# Mutating a nanobody against an ArnR1-like winged helix-turn-helix protein

The nanobody covers a helix and its flanking loops on the target, an ArnR1-like winged helix-turn-helix domain-containing protein from a Nitrososphaerota archaeon. This surface mixes hydrophobic, polar and positively charged side chains.

Target sequence: MENMIKNSLIFGNKTGTNKKFKPSLEVLVRLARVLIENQSVLKTHLHIASRVKWSSFACYLTWLTENRIVQCNGLDETYALTKNGRNAFTFLLKFNDIVRTSEHYLCA

Starting nanobody: QVQLVESGGGLVQPGGRLRLSCAASGFTFRISVMQWYRQSPGTERELVAAISLSDDYTDYGDSVKGRFTISRDNAKTTVYLEMNSLKPEDTATYYCSASSVVTRYWGRGTQVTVSS

Folding the sequences together gives this model.
């Protein structure tokens, strides 16, 4: 389960650290909803949608960009999904919906 | 056509308080993210506070958390910044910003000076 779902907490402190950023699935779902529904989104809107501190959100943007899930368009700091990012987030949202609507699926 | 007009700035002593207002017009305020930024000469503009629309989520810069409070009144299309326990380092021009999904607007700014 851990290897298949990358859940993480952000260490937002300014101290030097050996810990790597691991994105939270809940945060990624919130970002995915906005990014799937819009051709591009201002950084400010993504930040508020994430519901995490600005400093933590900066880590999410870096992570998304480095993994080529999003790209920054133009000087106005809007972000859009890449082709691979759109595929990944479409799967994420579909899986998340299955989990949330199938809370008591019985294995009997 | 879009206007963001800040008011309520001024000169105040350390430990004092101010209330900034930003009156907005020319766009759909109820669905906009509202923010306050500040800038001192020779520095980059920094985020002070942000407020979401319907869920009342707020976020603050670390240096102002616990001292400043952002709020909004959708009926008056106005966003506020309550500033308490003011320090000389809070001296800056304070800017109101409104963001839709793809468009950002800025006000002209209002000066806050905290004299030691």
């Amino acid at each position: 389960m851990e290897n298949m779902i990358k859940n993480s907490l952000i260490f937002g402190n300014k101290t030097g650290t050996n810990k790597k950023f691991k994105p939270s699935l809940e945060v990624l779902v919130r970002l995915a909803r906005v990014l799937i529904e819009n051709q591009s989104v201002l950084k400010t809107h993504l930040h508020i949608a994430s519901r995490v501190k600005w400093s933590s959100f900066a880590c999410y943007l870096t992570w998304l960009t480095e993994n080529r899930i999003v790209q920054c368009n133009g000087l106005d700091e809007t972000y859009a999904l890449t082709k691979n990012g759109r595929n990944a987030f479409t799967f994420l949202l579909k899986f998340n919906d299955i989990v949330r609507t199938s809370e008591h699926y019985l294995c009997a | 056509q879009v206007q963001l007009v800040e008011s309520g700035g001024g000169l105040v002593q350390p430990g004092g308080r101010l209330r900034l207002s930003c009156a907005a017009s020319g766009f759909t305020f109820r669905i906009s993210v509202m923010q306050w930024y500040r800038q001192s000469p020779g520095t980059e503009r920094e985020l002070v506070a942000a407020i979401s629309l319907s869920d009342d989520y707020t976020d603050y810069g670390d240096s102002v958390k616990g001292r400043f409070t952002i709020s909004r009144d959708n009926a008056k299309t106005t966003v506020y910044l309550e500033m308490n326990s003011l320090k000389p380092e809070d001296t800056a021009t304070y800017y109101c910003s409104a963001s839709s999904v793809v468009t950002r607007y800025w006000g002209r700014g209002t000066q806050v000076t905290v004299s030691s």

Numbering runs sequentially along each chain and follows no antibody scheme. The target's helix presents Thr44, His45, His47 and Ile48. The binder's CDR1 loop rests on this helix, CDR3 reaches the target loop from Asn38 to Leu42, and CDR2 meets the target stretch from Arg51 to Trp54.

All structures and outcomes here are computed predictions, untested by experiment. Each variant is built on and compared with the working design, the best so far, beginning with the starting nanobody. Residues belong to the binder unless marked as the target's.

## Y57I, S99A and S100Y

Tyr57 in CDR2 lies against target Ile48 and Arg51 and hydrogen-bonds to the backbone of target Arg51 and Val52. In CDR3, Ser99 grazes target Leu42, Thr44 and His45, and the Ser100 backbone hydrogen-bonds to that histidine. Is there any binding benefit from these mutations?

Result: None. They are a predicted liability.

No reliable pose emerges, so the new contacts are unknown. Losing the ring at 57 may cost packing, but any of the three could be responsible.

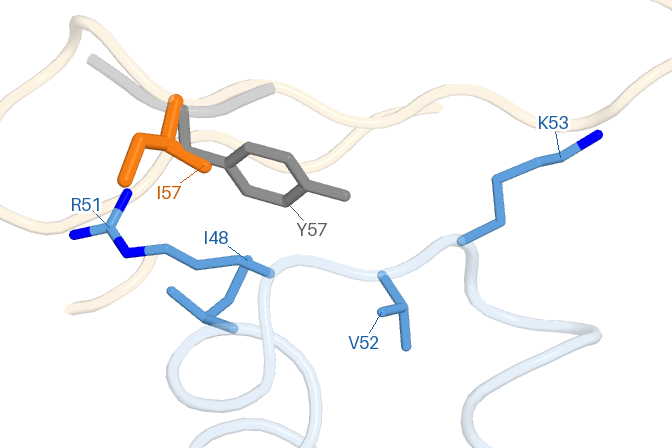
Y57I overlaid on the earlier pose, with the old side chain gray, the new one orange, and target Ile48, Arg51, Val52 and Lys53 blue. Throughout, dashed lines are the polar contacts of just the one model drawn; a bond that most other predictions lack is treated as absent in the text.

## V33Q, D55E and S100F

Val33 in CDR1 touches target His45 and Ile48, Asp55 in CDR2 has no steady partner, and Ser100 makes its backbone bond to target His45. Does binding go down after these mutations?

Result: No, predicted binding stays about level, and the working design is unchanged.

Gln33 keeps both contacts and adds a hydrogen bond to the backbone of target His45, while Phe100 leans on that histidine. The gains may be offset by losses elsewhere, including the salt bridge from Asp62 to target Lys53.

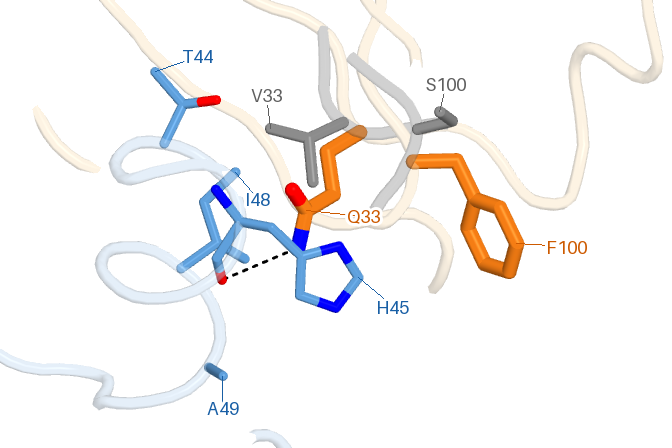
V33Q and S100F with target Thr44, His45 and Ile48.

## S99F and V102A

In CDR3, Ser99 skims target Leu42, Thr44 and His45, and Val102 skims target Ser40, Leu42 and Thr78. Would this pair be worth keeping for binding?

Result: No, predicted binding declines.

The variant cannot be placed with confidence. Phenylalanine may be too bulky for the serine's position, though its effect is not isolated.

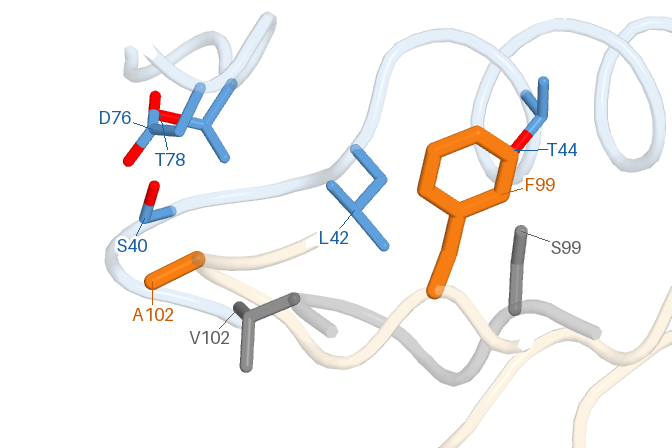
S99F and V102A with target Ser40, Leu42, Thr44 and Thr78.

## S99T, V101Y and R104S

Val101 in CDR3 nestles among target Asn38, Val41 and His45 and shares a backbone hydrogen bond with target Leu42. Ser99 and Arg104 both brush target Leu42 and Thr44. Do these mutations bring any binding benefit?

Result: None. Modelled binding is weaker.

The pose is uncertain. One possibility is that tyrosine overfills a site suited to valine.

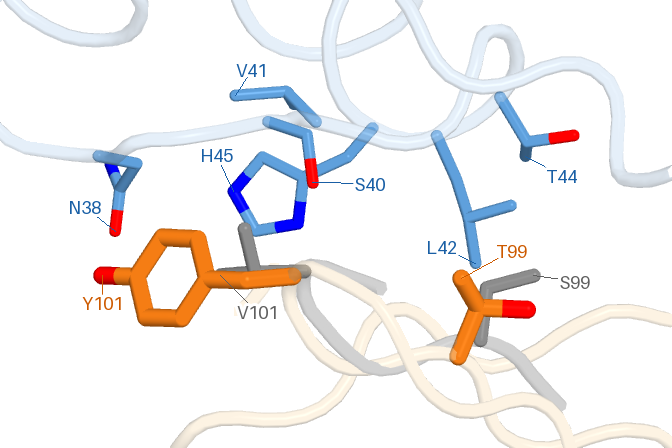
V101Y and S99T with target Asn38, Val41, Leu42, Thr44 and His45.

## M34A, Y57F and V102A

Met34 in CDR1 has no steady target contact, and Val102 has only glancing ones. Tyr57 covers target Ile48 and Arg51 and hydrogen-bonds to the nearby target backbone. Does binding drop with these mutations?

Result: No, predicted binding rises greatly instead. This becomes the working design.

Phe57 keeps the packing without the hydrogen bonds, suggesting that the ring matters more than the hydroxyl. Ser32 gains a hydrogen bond to target His45, which loses its packing with Val33 and its bond to Ser100. Neither alanine adds contacts, although Ala34 might shift CDR1 from within. No single mutation can take the credit.

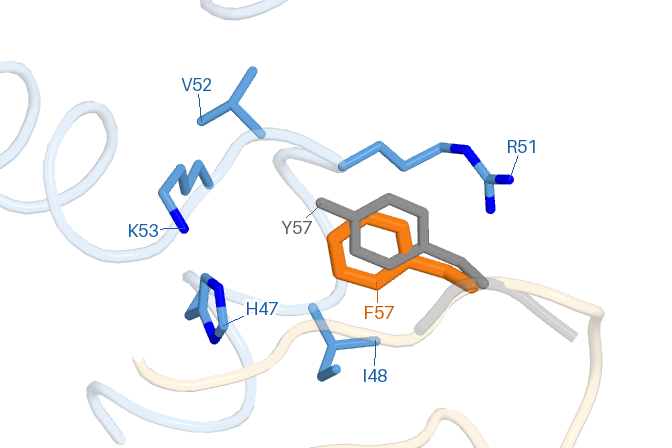
Y57F with target His47, Ile48, Arg51 and Val52.

## L53P and S99F

Leu53 in CDR2 makes no lasting target contact, while Ser99 now hydrogen-bonds to target Thr44. If adopted, would these mutations be worth keeping?

Result: No, computed binding declines sharply.

There is no dependable pose to inspect. A phenylalanine side chain cannot hydrogen-bond as serine does, and proline may distort CDR2.

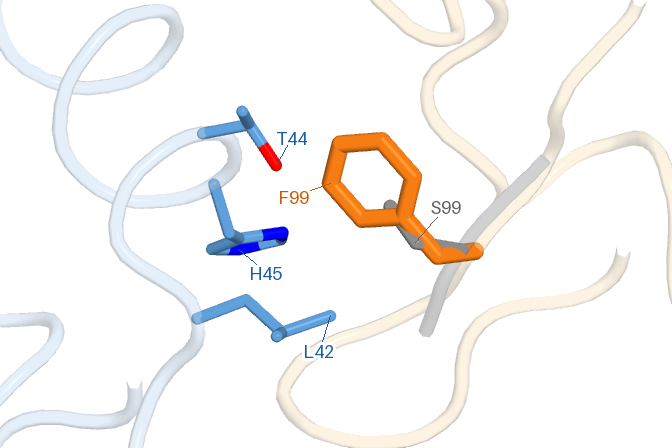
S99F with target Leu42, Thr44 and His45.

## V33A and R104Q

Val33 rests on target Ile48, and Arg104 in CDR3 only grazes target Leu42 and Thr44. Is there any binding benefit from this pair?

Result: Yes, a predicted benefit. Both mutations join the working design.

Ala33 still touches target Ile48, now accompanied by Ser52, and Gln104 settles against target Leu42. A smaller residue at 33 may let the helix sit closer, and neutral glutamine may suit a hydrophobic neighbor better than arginine does.

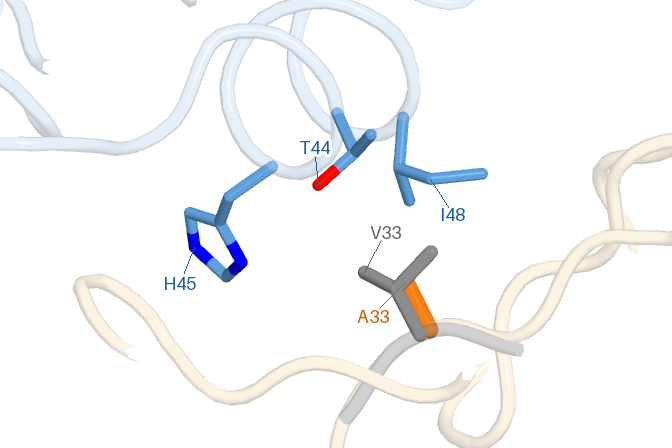
V33A with target Thr44, His45 and Ile48.

## S99F and S100R

Ser99 hydrogen-bonds to target Thr44, while Ser100 lightly touches target Leu42 and His45. Does binding go down when both are replaced?

Result: Yes, predicted binding goes far down.

Phe99 contacts target Leu42, Thr44, His45 and Ile48, and Arg100 finds no steady partner. Meanwhile Ser32, Ser52 and Val101 lose their contacts with target His45, Ile48 and Val41, respectively. The ring seems to act as a wedge, making its own contacts at the expense of others.

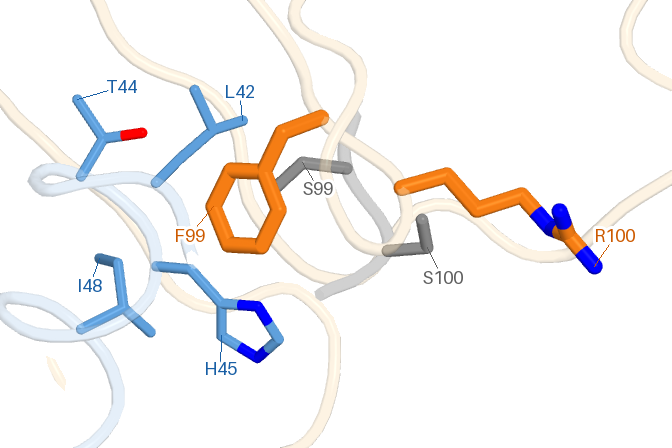
S99F and S100R with target Leu42, Thr44, His45 and Ile48.

## I51N, D56E and V101T

In CDR2, Ile51 brushes target Ile48 and Asp56 forms a salt bridge with target Arg51. Val101 sits against target Asn38, Val41 and His45. Would these mutations be worth adopting?

Result: No, modelled binding falls steeply.

Asn51 and Thr101 keep the old contacts, but Glu56 loses the salt bridge and Ser99 loses its bond to target Thr44. Glutamate's extra length may misplace the charge, or the polar replacements may fit poorly where hydrophobic residues sat.

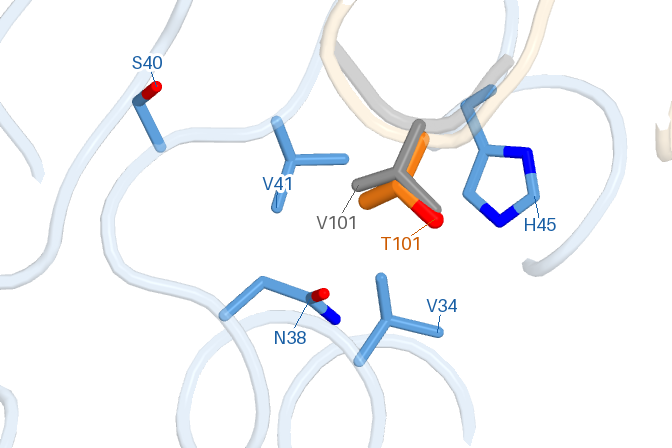
V101T with target Asn38, Ser40, Val41 and His45.

## L53P and S99F, with Ala33 and Gln104 in place

Leu53 still lacks a steady target contact, and Ser99 still bonds to target Thr44. Does the pair offer any binding benefit in this setting?

Result: None. It is a large predicted liability.

No trustworthy pose is found. Crowding at 99 and a strained CDR2 both remain plausible causes.

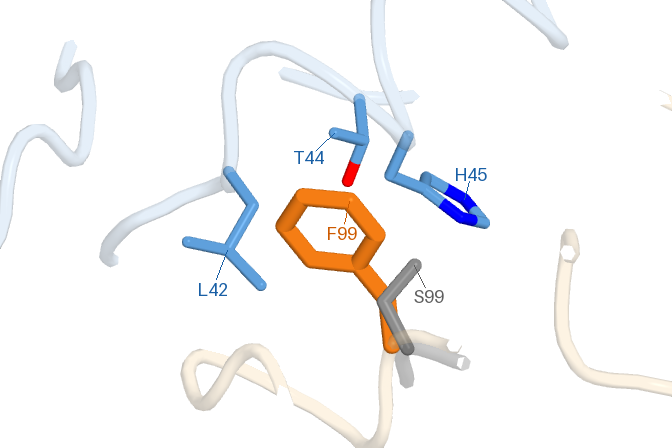
S99F overlaid on the earlier pose, with target Leu42, Thr44 and His45.

## A33S and S100R

Ala33 lies against target Ile48, and Ser100 skims target Leu42 and His45. Does binding fall after these mutations?

Result: No, it is predicted to rise instead. The working design takes on both.

Ser33 keeps the contact with target Ile48, and Arg100 touches as lightly as the serine did. The contacts do not explain the gain. Since Arg100 is tolerated here, Phe99 is the likelier cause of the loss when those two appear together.

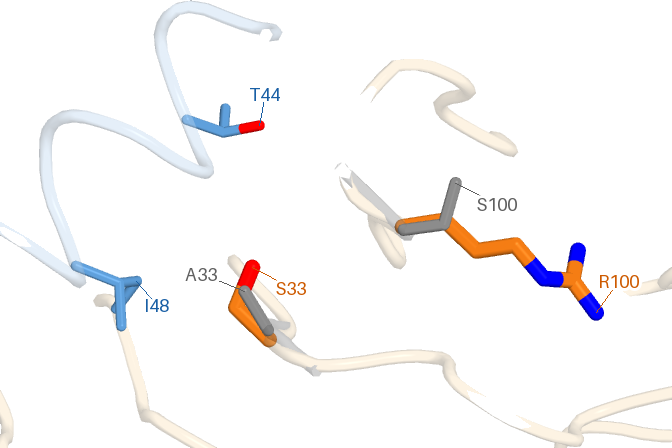
A33S and S100R with target Thr44 and Ile48.

## S33A, L53P and S99F

Ser33 touches target Ile48, Leu53 has no steady partner, and Ser99 bonds to target Thr44. Would this combination be worth keeping?

Result: No, predicted binding declines greatly.

Ala33 stays on target Ile48, Pro53 grazes it, and Phe99 presses on target Thr44, His45 and Ile48. Ser32 and Ser52 again lose their contacts, and Asp55 loses a salt bridge with target Arg51. This fits the idea of a ring pushing the interface out of place.

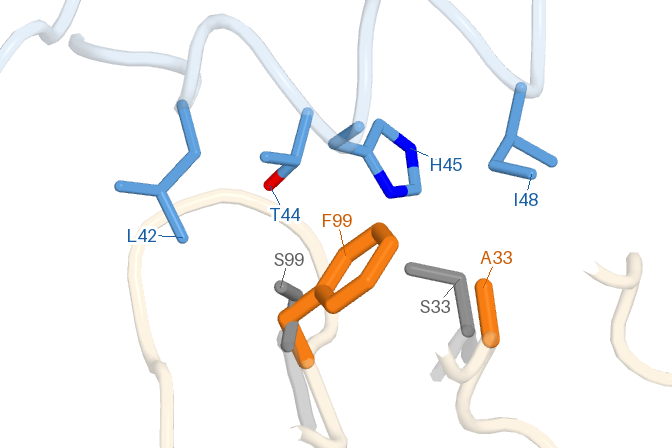
S99F and S33A with target Leu42, Thr44, His45 and Ile48.

## I31L and S99F

Ile31 in CDR1 makes no lasting target contact, and Ser99 has its hydrogen bond to target Thr44. Is there any binding benefit here?

Result: None. Computed binding is far weaker.

The pose is unresolved. I31L is a conservative mutation outside the contacts, so suspicion falls mainly on Phe99.

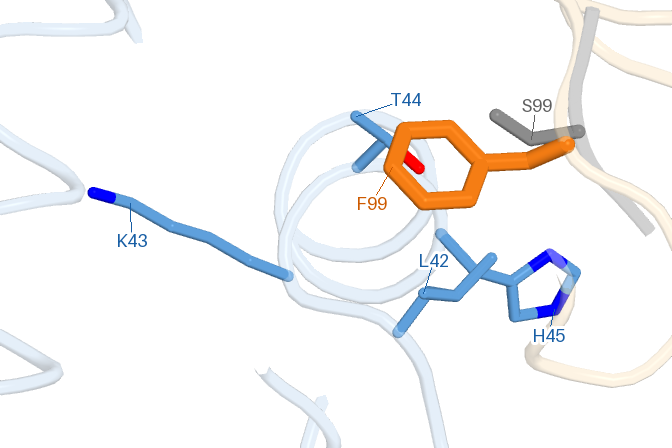
S99F overlaid on the earlier pose, with target Leu42, Lys43, Thr44 and His45.

## D55G and S99F

Asp55 pairs with the positive charge of target Arg51, and Ser99 bonds to target Thr44. Does binding go down with these mutations?

Result: Yes, predicted binding drops a long way.

The binder has no reliable placement. Neither new side chain can make the old polar interaction, so both may contribute.

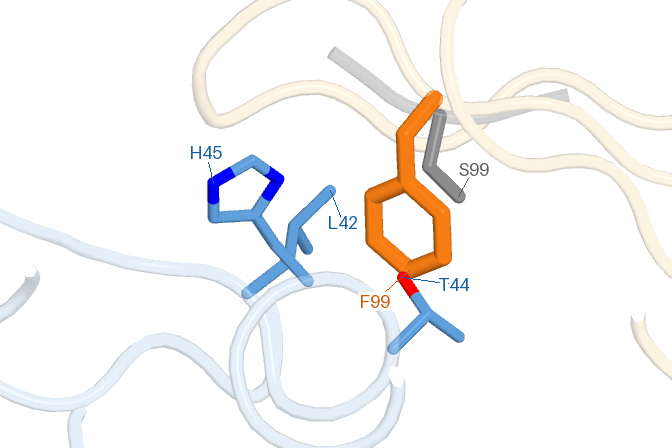
S99F overlaid on the earlier pose, beside target Leu42, Thr44 and His45.

## S32N, D56Y and V101L

Ser32 in CDR1 hydrogen-bonds to target His45, Asp56 pairs with target Arg51, and Val101 contacts target Asn38, Val41 and His45. If adopted, would these mutations help binding?

Result: No, modelled binding declines sharply.

Asn32 touches target His45 without the hydrogen bond, and Tyr56 has no steady contact. Leu101 keeps the backbone bond to target Leu42 but loses target Val41. Each larger side chain gives up an interaction, and the losses probably add up.

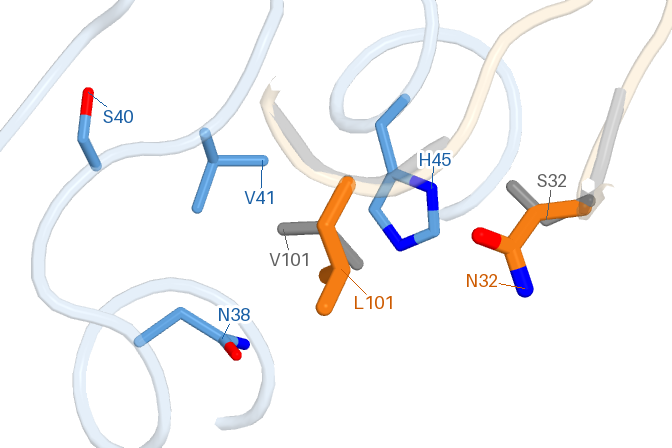
V101L and S32N with target Asn38, Val41 and His45.

## F57I, S99P and T103N

Phe57 covers target Ile48, Arg51 and Val52. In CDR3, Ser99 bonds to target Thr44 and Thr103 brushes target Leu42. Does binding benefit from these mutations?

Result: No, they are a large predicted liability.

Without a dependable pose, any reason is tentative. Proline removes a hydroxyl and may bend CDR3, while branched isoleucine may be a poor substitute for a flat ring.

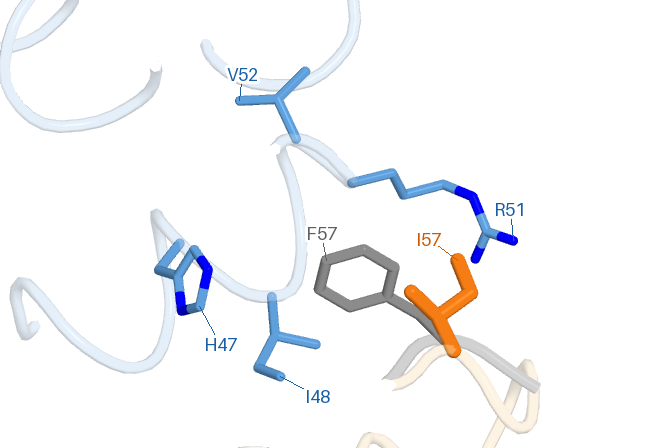
F57I overlaid on the earlier pose, with target His47, Ile48, Arg51 and Val52.

## D59T and T103I

Asp59 in CDR2 lies against target His47 and Lys53, hydrogen-bonding to that histidine and to the backbone of target Trp54. Thr103 grazes target Leu42. Does binding weaken after these mutations?

Result: Yes, predicted binding weakens greatly.

Thr59 keeps only the packing against target His47, and Ile103 remains peripheral. Ala50 gains contact with target Ile48, but Ser33 and Ser52 lose it, and Asp56 loses its salt bridge. The Asp59 carboxylate probably anchors this side of the interface.

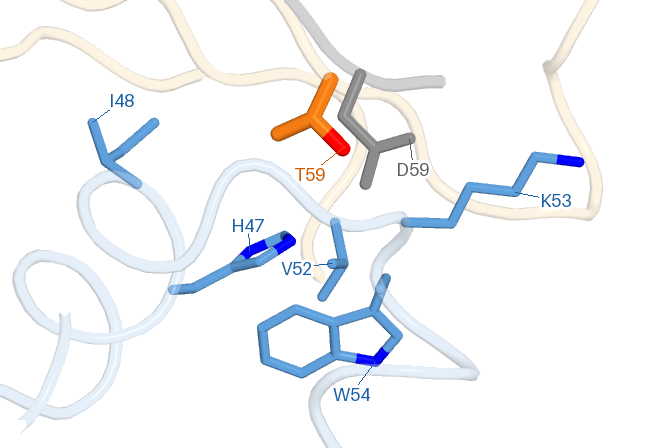
D59T with target His47, Ile48, Lys53 and Trp54.

## D55E and D56Y

Asp55 and Asp56 both form salt bridges with target Arg51. Would these replacements be worth keeping?

Result: No, computed binding declines.

Glu55 preserves its salt bridge, while Tyr56 finds no steady partner. Lys65 also comes close to the like charge of target Lys53. The missing bridge and this repulsion are plausible causes.

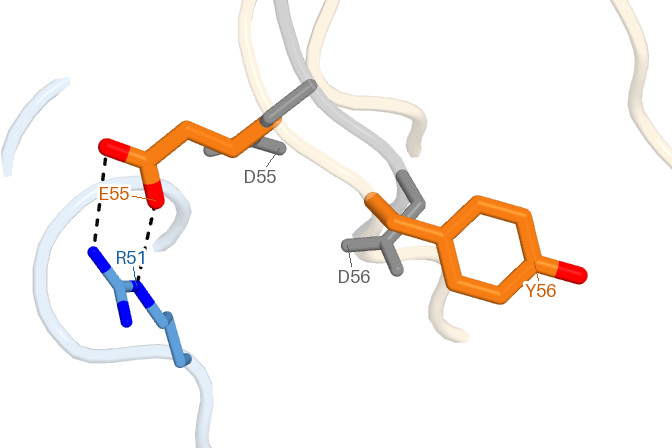
D55E and D56Y with target Arg51.

## The best design and what the target wants

The best design overall is the working design reached with A33S and S100R. Relative to the start, it carries V33S, M34A, Y57F, S100R, V102A and R104Q. Its predicted binding is far better, and its interface is modelled with confidence.

Final sequence: QVQLVESGGGLVQPGGRLRLSCAASGFTFRISSAQWYRQSPGTERELVAAISLSDDFTDYGDSVKGRFTISRDNAKTTVYLEMNSLKPEDTATYYCSASRVATQYWGRGTQVTVSS

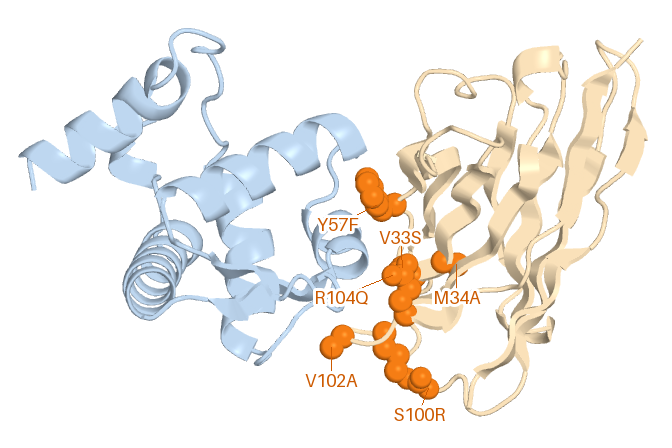
The whole final complex, with the target pale blue, the binder pale orange, and side chains that differ from the start as orange spheres.

Because the mutations come in groups, preferences at single positions are inferences. Against the target's helix, the predictions favor small side chains: Ser99 hydrogen-bonding to target Thr44, Ser32 to target His45, and Ser33 and Ser52 fitting around target Ile48.

Toward the target's positively charged loop, they favor an aromatic ring flanked by acids. Phe57 covers target Ile48, Arg51 and Val52, Asp55 and Asp56 pair with target Arg51, and Asp62 pairs with target Lys53. Asp59 bonds to target His47 and the backbone of target Trp54, a residue that framework Leu47 also touches. At the other target loop, they favor compact, hydrophobic Val101, with its backbone bond to target Leu42 and neutral Gln104 alongside.

The predictions disfavor variants that put isoleucine at 57 or replace Asp56, Asp59 or Val101. The most repeated warning is against bulk at 99: every variant with phenylalanine there has weaker predicted binding, even when the ring makes new contacts of its own.